Client: The target is Immunity protein 51 from Microbacteriaceae: MSERHEPATRRDFVVDGETFSLTIRADSFQFTWIKGPNPDYGFGGTLAGAGTEADRAAMLANLMTDQEATSQIRAFLKDIDPATGYLWD

The starting nanobody, numbered sequentially along its chain, is: EVQLVESGGGLVQPGGSLTLSCAASGFTFSIYSMAWYRQAPGKKRELVAYIFLGGNALYMDSVKGRFTISRDNAKNSVYLQMNSLRAEDTAVYYCAKTGGVSGRGGSSGYDYWGQGTLVTVSS

Co-folded model of the target and the binder:
């Protein structure tokens, strides 16, 4: 099954010794924990309902600054259970 | 089950203020981004404000400086402070759970919406 075919941007971050890859598509973003304890684990979100798909993509790209991305990654890592590598449920 | 219950809507004159609240339950609130959307009669639902799980916020241009989104993780609540209200702010306002984890059966694609609270700005 093929991946999404939409244009996407990708930026990598190192936060507190951990590497994440940020992928921004149309109206969504996904942080993937590179070489983390659990394959393909990460977090993300969407900005559904605002304008056209292009407007949402531009809005998300402009607002997901490096500082914002770093803050989100740090918040995610802070809530990780070190025994499992997953967020506390 | 995930529940989002909006409150605080009402009738207000132009220039007035309202605080909307959203009480959340049925999920681990602190690890999700939250948002307020609105829908005026005959228009598409639009994003008003978005608060990332780390607490930083973004706003649509027409509400910047007038609206403030905030969250209280201890109370599982998100708020929208609306000041300097205008007639064009008249809409049903919806709280949304957006964002989340991926992998281990989680999905960032599960967005949930409340039933909405009506804000009417009219003289």
């Amino acid at each position: 099954m093929s991946e999404r075919h939409e244009p996407a941007t990708r930026r990598d971050f190192v936060v507190d010794g951990e590497t994440f890859s940020l992928t921004i598509r149309a109206d969504s973003f996904q942080f993937t924990w590179i070489k983390g304890p659990n394959p393909d684990y990460g977090f993300g979100g969407t900005l559904a309902g605002a304008g056209t798909e292009a407007d949402r993509a531009a809005m998300l790209a402009n607002l997901m600054t490096d500082q914002e991305a770093t803050s989100q990654i740090r918040a995610f890592l802070k809530d990780i259970d070190p025994a499992t590598g997953y967020l506390w449920d | 089950e995930v529940q989002l219950v909006e409150s605080g809507g009402g009738l207000v004159q132009p220039g007035g203020s309202l605080t909307l609240s959203c009480a959340a339950s049925g999920f681990t609130f602190s690890i999700y981004s939250m948002a307020w959307y609105r829908q005026a009669p005959g228009k598409k639902r639009e994003l008003v404000a978005y608060i990332f799980l780390g607490g930083n916020a973004l706003y649509m241009d027409s509400v910047k400086g007038r609206f403030t989104i905030s969250r209280d993780n201890a109370k599982n609540s998100v708020y929208l402070q609306m000041n300097s209200l205008r007639a064009e702010d008249t809409a049903v306002y919806y709280c949304a759970k957006t964002g989340g984890v991926s992998g281990r059966g989680g999905s960032s694609g599960y967005d949930y919406w409340g039933q909405g609270t009506l804000v009417t700005v009219s003289s």

Consultant: Every structure and outcome here comes from computation, with no measured affinities behind it.

Client: Is the nanobody variant with Ile31Leu, Asn56Lys and Leu58His worth pursuing for binding?

Consultant: No, it is predicted to bind worse than the start, which remains our reference, the best design so far. There, Ile31 in CDR1 rests against target Leu87, while in CDR2 Asn56 grazes target Glu68 and Leu58 meets target Leu47 and Leu63. The variant has no reliable pose. Disturbed hydrophobic contacts may be responsible, but the swaps can't be separated.

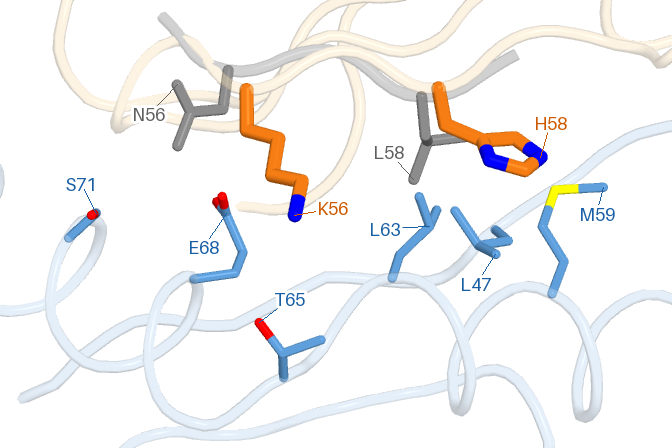
Leu58His and Asn56Lys near target Leu47, Leu63 and Glu68, with old side chains gray, new ones orange and target residues blue. In every panel, a dashed line is a polar contact in that particular model; the discussion ignores those that don't recur across predictions.

Client: How would Tyr50His, Phe52Asp and Arg104Tyr change engagement with the target?

Consultant: They greatly weaken predicted engagement. In the reference, Tyr50 lies against target Thr46 and Leu47, Phe52 against target Phe29, Met64 and Glu68, and CDR3's Arg104 against target Tyr86. This design can't be placed confidently. Aspartate seems ill suited to a greasy patch bordered by glutamate, though any of the three could contribute.

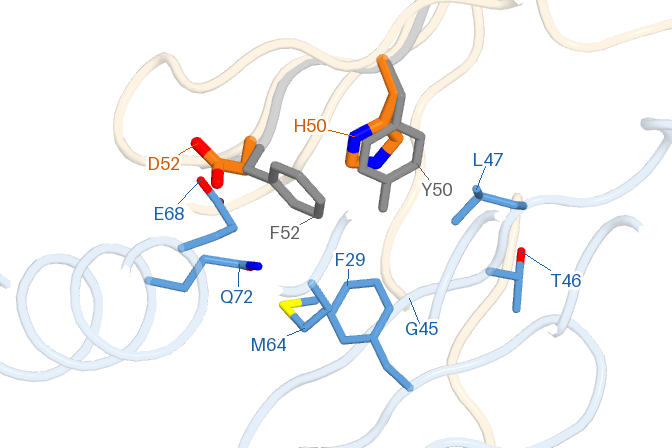
Phe52Asp and Tyr50His, laid onto the earlier design's pose, near target Phe29, Thr46, Leu47, Met64 and Glu68.

Client: Is Tyr32Phe predicted to strengthen or weaken binding?

Consultant: Predicted to strengthen it, so this becomes the reference. Tyr32 in CDR1 has no lasting contact, whereas phenylalanine brushes target Phe43 and Leu87. Binder Thr98 also gains a backbone-to-backbone hydrogen bond with target Thr46. Removing the hydroxyl probably suits the ring's nonpolar neighbors.

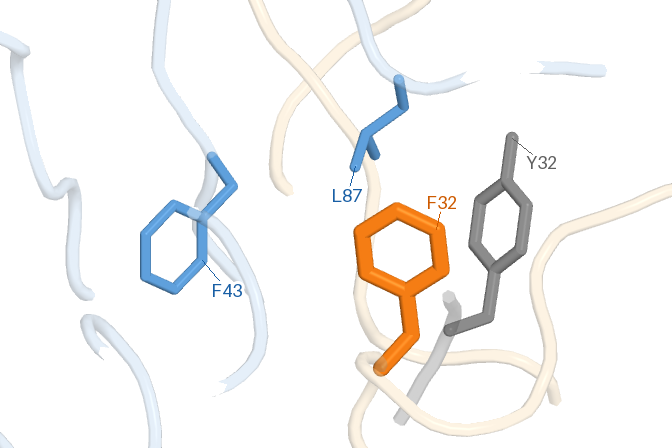
Tyr32Phe beside target Phe43 and Leu87.

Client: Tell me whether Leu58Gly, Thr98Glu and Ser102Asn leave binding better or worse than the reference.

Consultant: Far worse, by prediction. Leu58's packing against target Leu47, Met59 and Leu63 dwindles to glancing contact with the last two. In CDR3, Glu98 loses the backbone bond to target Thr46, and Asn102 still bonds to target Gln30 but only partly preserves serine's bonding to target Gly42. Binder Tyr50 also leaves target Thr46. The damage may be cumulative.

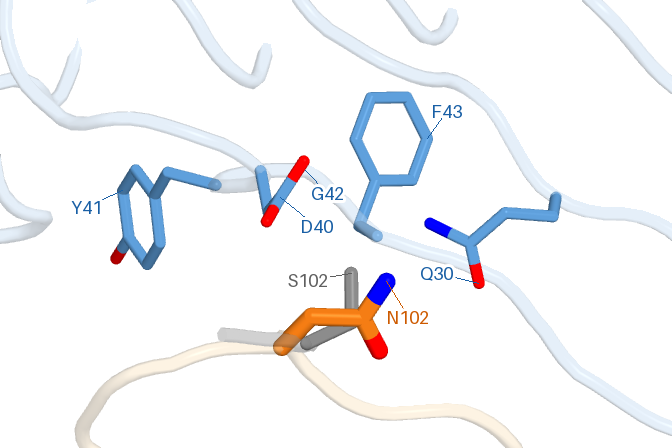
Ser102Asn near target Gln30, Tyr41 and Gly42.

Client: Is Ser33Asp worth pursuing for binding?

Consultant: No, expect weaker binding. Ser33 in CDR1 skims target Phe29 and Gly45; aspartate skims only Phe29. Binder Arg45 gains a backbone bond with target Ala50, but binder Tyr50 and Thr98 lose their hydrogen bonds to target Thr46. A charge here may be hard to bury, shifting the fit.

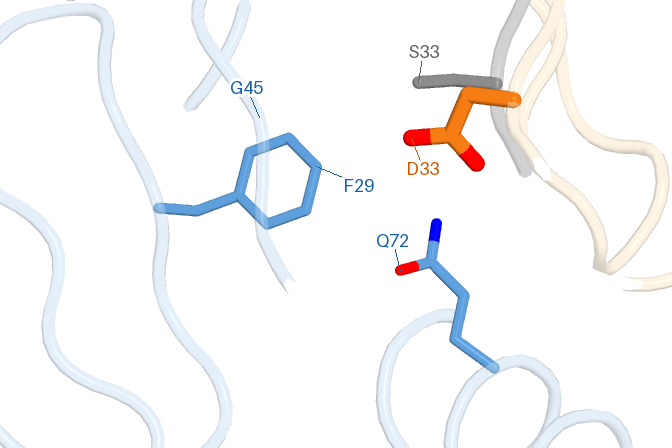
Ser33Asp near target Phe29, Gly45 and Gln72.

Client: How would Gly100Arg, Arg104Pro and Ser108Ile change engagement?

Consultant: These CDR3 swaps weaken modelled engagement. Arg100 keeps the backbone bond with target Gly44 and adds packing there, while position 108 stays free of lasting contact. Pro104 only grazes target Pro39, Tyr41 and Tyr86, where arginine lies against both rings. Binder Leu47 and Leu58 also lose target Leu47, so reduced packing is a plausible cause.

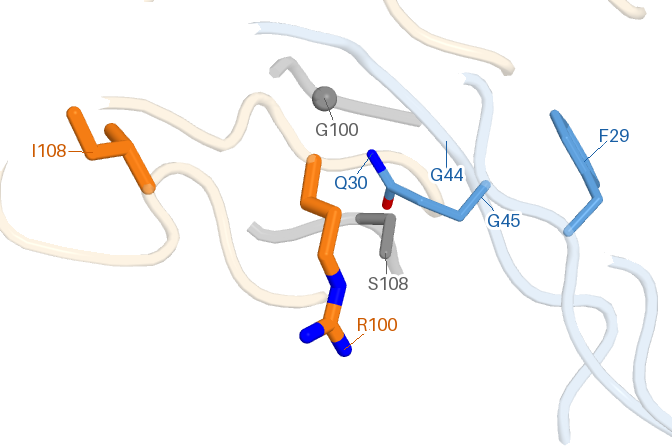
Gly100Arg and Ser108Ile with target Gln30, Gly44 and Gly45.

Client: Is Leu58Asp alone predicted to strengthen or weaken binding?

Consultant: Predicted to weaken it. Of leucine's target partners, Leu47, Met59 and Leu63, aspartate keeps only Met59. The backbones of binder Leu53 and Gly54 gain hydrogen bonds to target Glu68, but binder Tyr50 loses its hold on target Thr46. In this background, the new bonds apparently don't repay the losses.

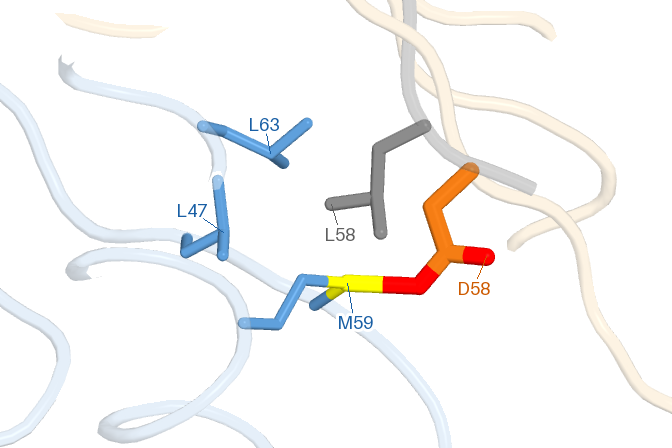
Leu58Asp beside target Leu47, Met59 and Leu63.

Client: Tell me whether Val101Met leaves binding better or worse.

Consultant: Worse, as computed. Either side chain at this CDR3 position sits against target Tyr41 and Leu87, so the contacts don't explain the drop. Compact valine may fit more readily than long, flexible methionine.

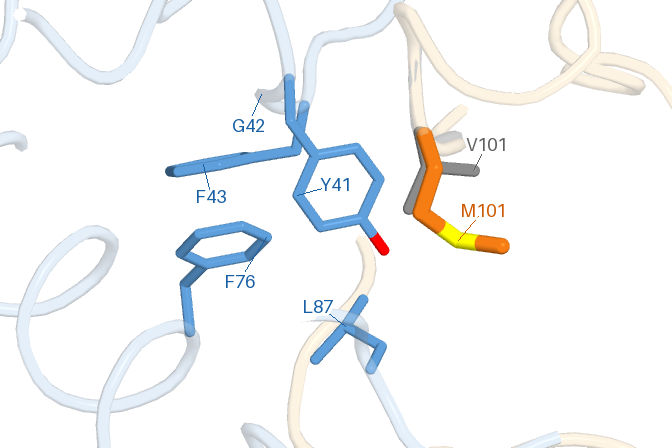
Val101Met among target Tyr41, Phe43, Phe76 and Leu87.

Client: Is a design with Ser102Asn, Ser108Gly and Tyr110Pro worth pursuing?

Consultant: No, its predicted binding is much worse. Asn102 retains the bonds to target Gln30 and Gly42, and Gly108 newly brushes target Gly45. Pro110 meets target Ala48 in place of tyrosine's partner Thr46, which binder Tyr50 also loses. Proline might distort CDR3, though both designs containing Asn102 fare badly, so it is suspect too.

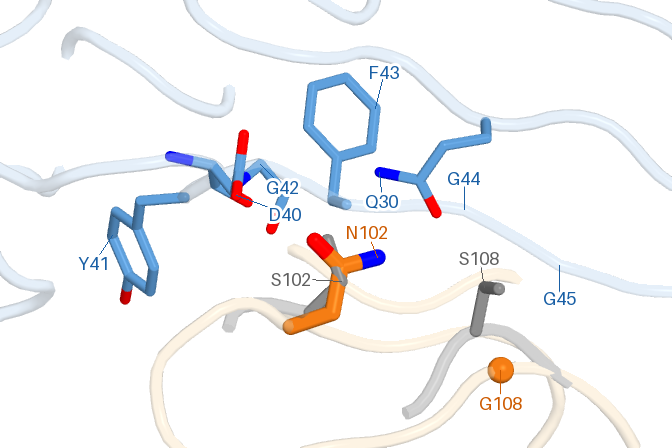
Ser102Asn and Ser108Gly near target Gln30, Gly42 and Gly45.

Client: How would Thr28Met, Leu58Val and Arg104Thr change engagement?

Consultant: They are expected to weaken it. Met28 in CDR1 firms up a faint contact with target Asp79, but Val58 loses target Leu47 and Thr104 loses target Tyr86. CDR3 gains hydrogen bonds to target Asn38 and Asp40, while binder Tyr50 drops its bond to target Thr46. The two shortened side chains may cover too little surface.

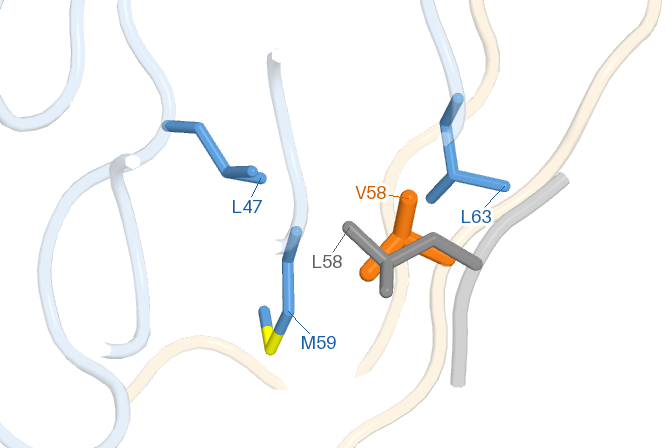
Leu58Val beside target Leu47, Met59 and Leu63.

Client: Are Thr28Gly, Tyr50Glu and Ser108Gly together predicted to strengthen or weaken binding?

Consultant: Predicted to weaken it sharply, leaving no trustworthy pose. In the reference, Thr28 only skims target Asp79 and Trp88, and Ser108 has no stable partner. Tyr50, however, covers target Thr46 and Leu47 and bonds to the former's backbone. Trading that ring for a charge is the likeliest cause, though it isn't tested alone.

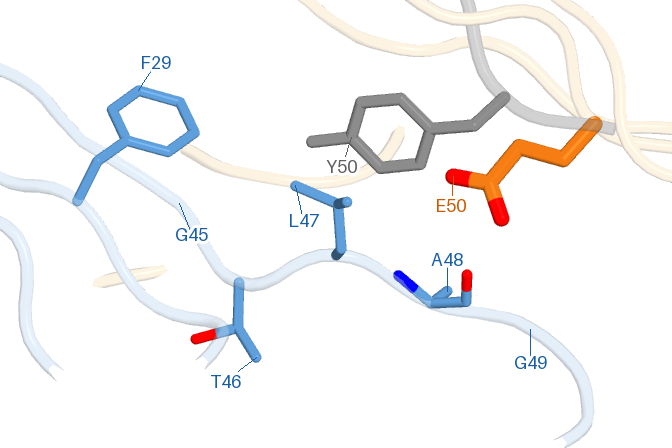
Tyr50Glu near target Phe29, Thr46 and Leu47.

Client: Tell me whether Leu53Pro, Leu58Asp and Asp111Phe leave binding better or worse.

Consultant: Far better, by prediction, and all three join Phe32 in the new reference. In CDR2, Pro53 keeps target Gln72 but releases Ala75. Asp58 gives up target Leu47, retains Met59 and Leu63, and hydrogen-bonds to target Asn62. In CDR3, Phe111 lightly meets target Thr46 and Ala48, where aspartate has no steady contact in the previous reference.

Elsewhere, binder Phe32 settles onto target Leu87, and framework Tyr37 and Arg45 bond to the backbones of target Leu47 and Ala50, respectively. Since Leu58Asp alone is unfavorable, the gain presumably depends on one or both of its companions.

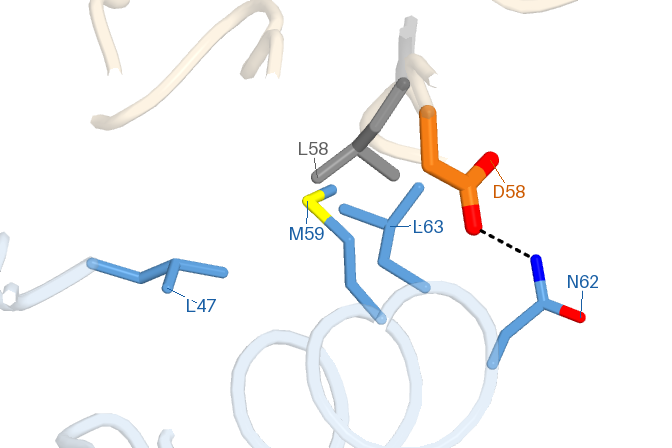
Leu58Asp with target Leu47, Met59, Asn62 and Leu63.

Client: Is Asp58Val worth pursuing for binding?

Consultant: No, it is modelled to bind worse. Valine still touches target Met59 and Leu63, but its side chain cannot hydrogen-bond to target Asn62. The new bonds from framework Tyr37 and Arg45 disappear, as does packing between binder Leu47 and target Leu47. Hydrophobicity alone seems insufficient here.

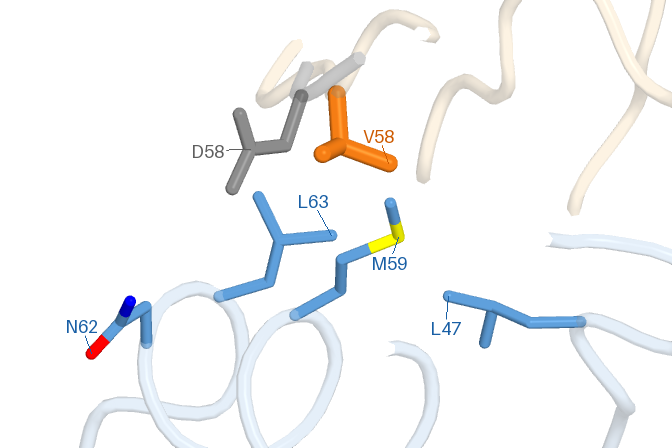
Asp58Val beside target Met59, Asn62 and Leu63.

Client: How would Thr98Leu change engagement?

Consultant: It weakens predicted engagement severely. The backbone bond with target Thr46 survives, but binder Phe32 leaves target Leu87, and the framework bonds to target Leu47 and Ala50 go. New contacts with target Asp79, Leu60 and Glu68 don't compensate. I infer that a side chain larger than threonine pushes the binder out of position.

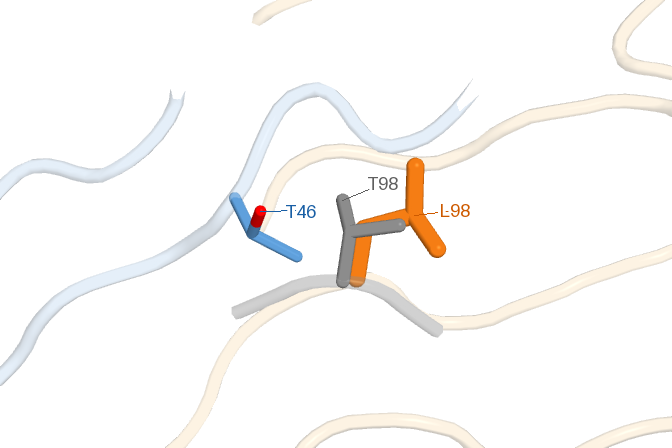
Thr98Leu beside target Thr46.

Client: Is Ala57Val predicted to strengthen or weaken binding?

Consultant: Neither; predicted binding stays about the same, and the reference keeps alanine. Either residue at this CDR2 position just reaches target Leu63. The framework trades contacts along target residues 47 to 50, and binder Gly54 gains a bond to target Glu68, so gains and losses may cancel.

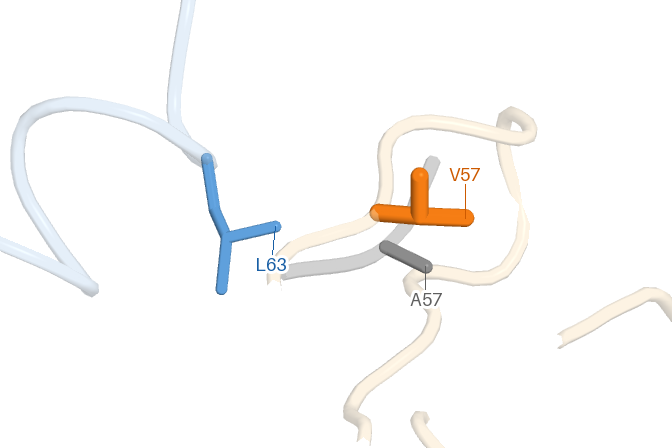
Ala57Val beside target Leu63.

Client: Tell me whether Thr28Lys, Asp58Gly and Gly105Leu leave binding better or worse.

Consultant: Better, as computed, making this the reference. Lys28 lies against target Asp79, which threonine only grazes, and their opposite charges may help. Gly58 loses the bond to target Asn62 and most contact with Met59 and Leu63. Position 105 in CDR3 has no consistent partner before or after. Lysine offers the most visible explanation, but no swap is isolated.

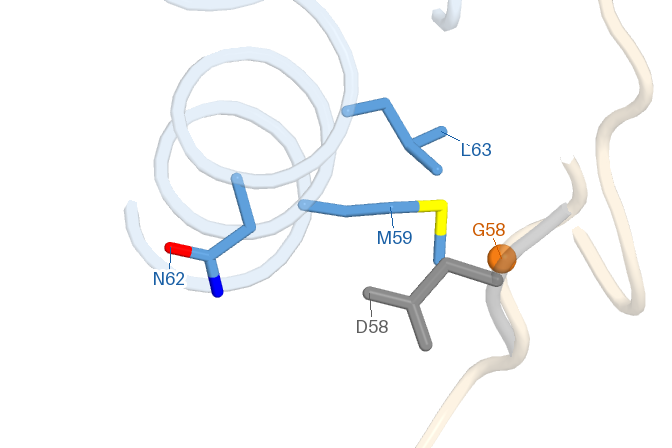
Asp58Gly near target Met59, Asn62 and Leu63.

Client: Is Phe111His worth pursuing?

Consultant: Not for binding; the prediction is essentially unchanged, so Phe111 stays. In this reference it rests on target Thr46, while histidine reaches both Thr46 and Ala48. Either flat ring appears adequate for this surface.

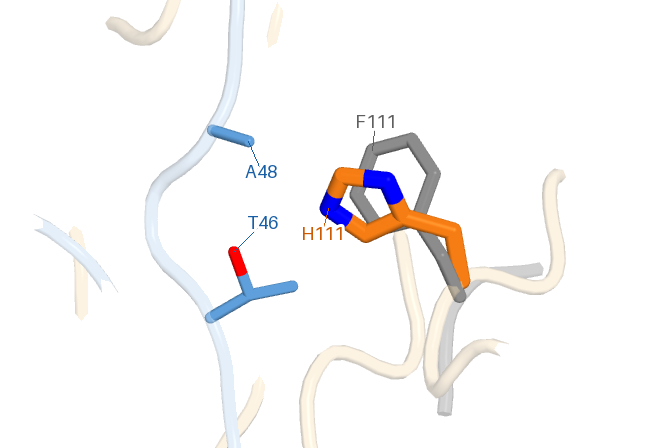
Phe111His beside target Thr46 and Ala48.

Client: How would Gly58Asp, Thr98Met and Leu105Gly change engagement?

Consultant: They greatly weaken modelled engagement. Asp58 regains packing with target Met59 and Leu63, and Gly105 brushes target Tyr86. Met98 keeps the backbone bond to target Thr46 and presses against target Leu47. Despite added packing elsewhere, framework Tyr37 and Leu47 lose their contacts with that leucine, and binder Arg45 loses its bond to target Ala50. The resemblance to Thr98Leu suggests bulk at 98 is the trouble, though the other swaps may contribute.

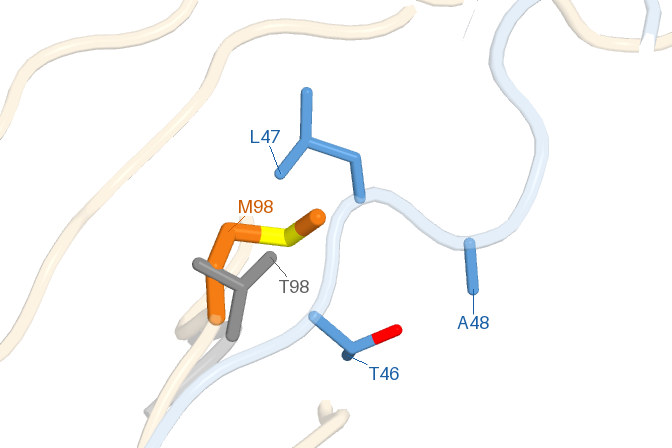
Thr98Met near target Thr46, Leu47 and Ala48.

Client: Which design is best overall?

Consultant: The one carrying Thr28Lys, Tyr32Phe, Leu53Pro, Leu58Gly, Gly105Leu and Asp111Phe relative to the start. Its predicted binding is far better than the start's, and its interface is confidently modelled.

Its sequence is: EVQLVESGGGLVQPGGSLTLSCAASGFKFSIFSMAWYRQAPGKKRELVAYIFPGGNAGYMDSVKGRFTISRDNAKNSVYLQMNSLRAEDTAVYYCAKTGGVSGRLGSSGYFYWGQGTLVTVSS

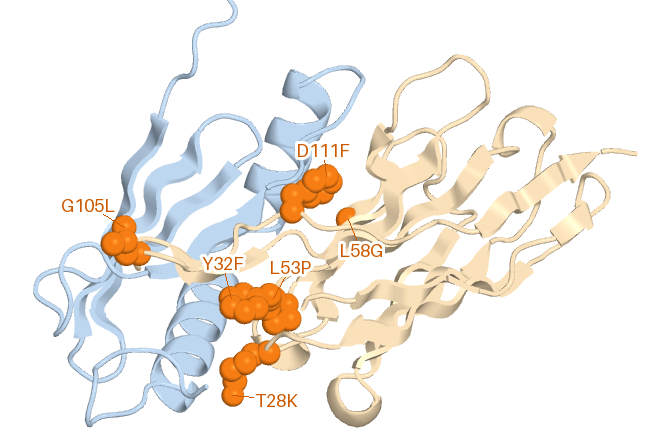
The whole final complex, with the target pale blue, the binder pale orange and side chains differing from the start as orange spheres.

Client: What does this target want from a binder?

Consultant: The predictions favor CDR3 pairing with the target's strand, through backbone bonds from binder Thr98, Gly100 and Ser102 to target Thr46, Gly44 and Gly42. Framework Tyr37 and Arg45 continue the bonding along the adjoining target loop. Threonine suits position 98, and valine at 101 suits target Tyr41 and Leu87.

Around that core, they favor binder rings: Phe32 on target Leu87, Tyr50 on target Thr46 and Leu47, Phe52 on target Phe29 and Met64, and phenylalanine or histidine at 111 on target Thr46. Long, basic Arg104 covers target Tyr41 and Tyr86, and Lys28 meets target Asp79. Of these, only Phe32 shows a gain as a lone swap. Position 58 depends on context, with aspartate and glycine each appearing in better and worse designs.

They disfavor bulk at 98, aspartate at 33 and methionine at 101. On the less direct evidence of combined swaps, they also disfavor acids at 50 or 52, asparagine at 102, short residues at 104 and proline at 110.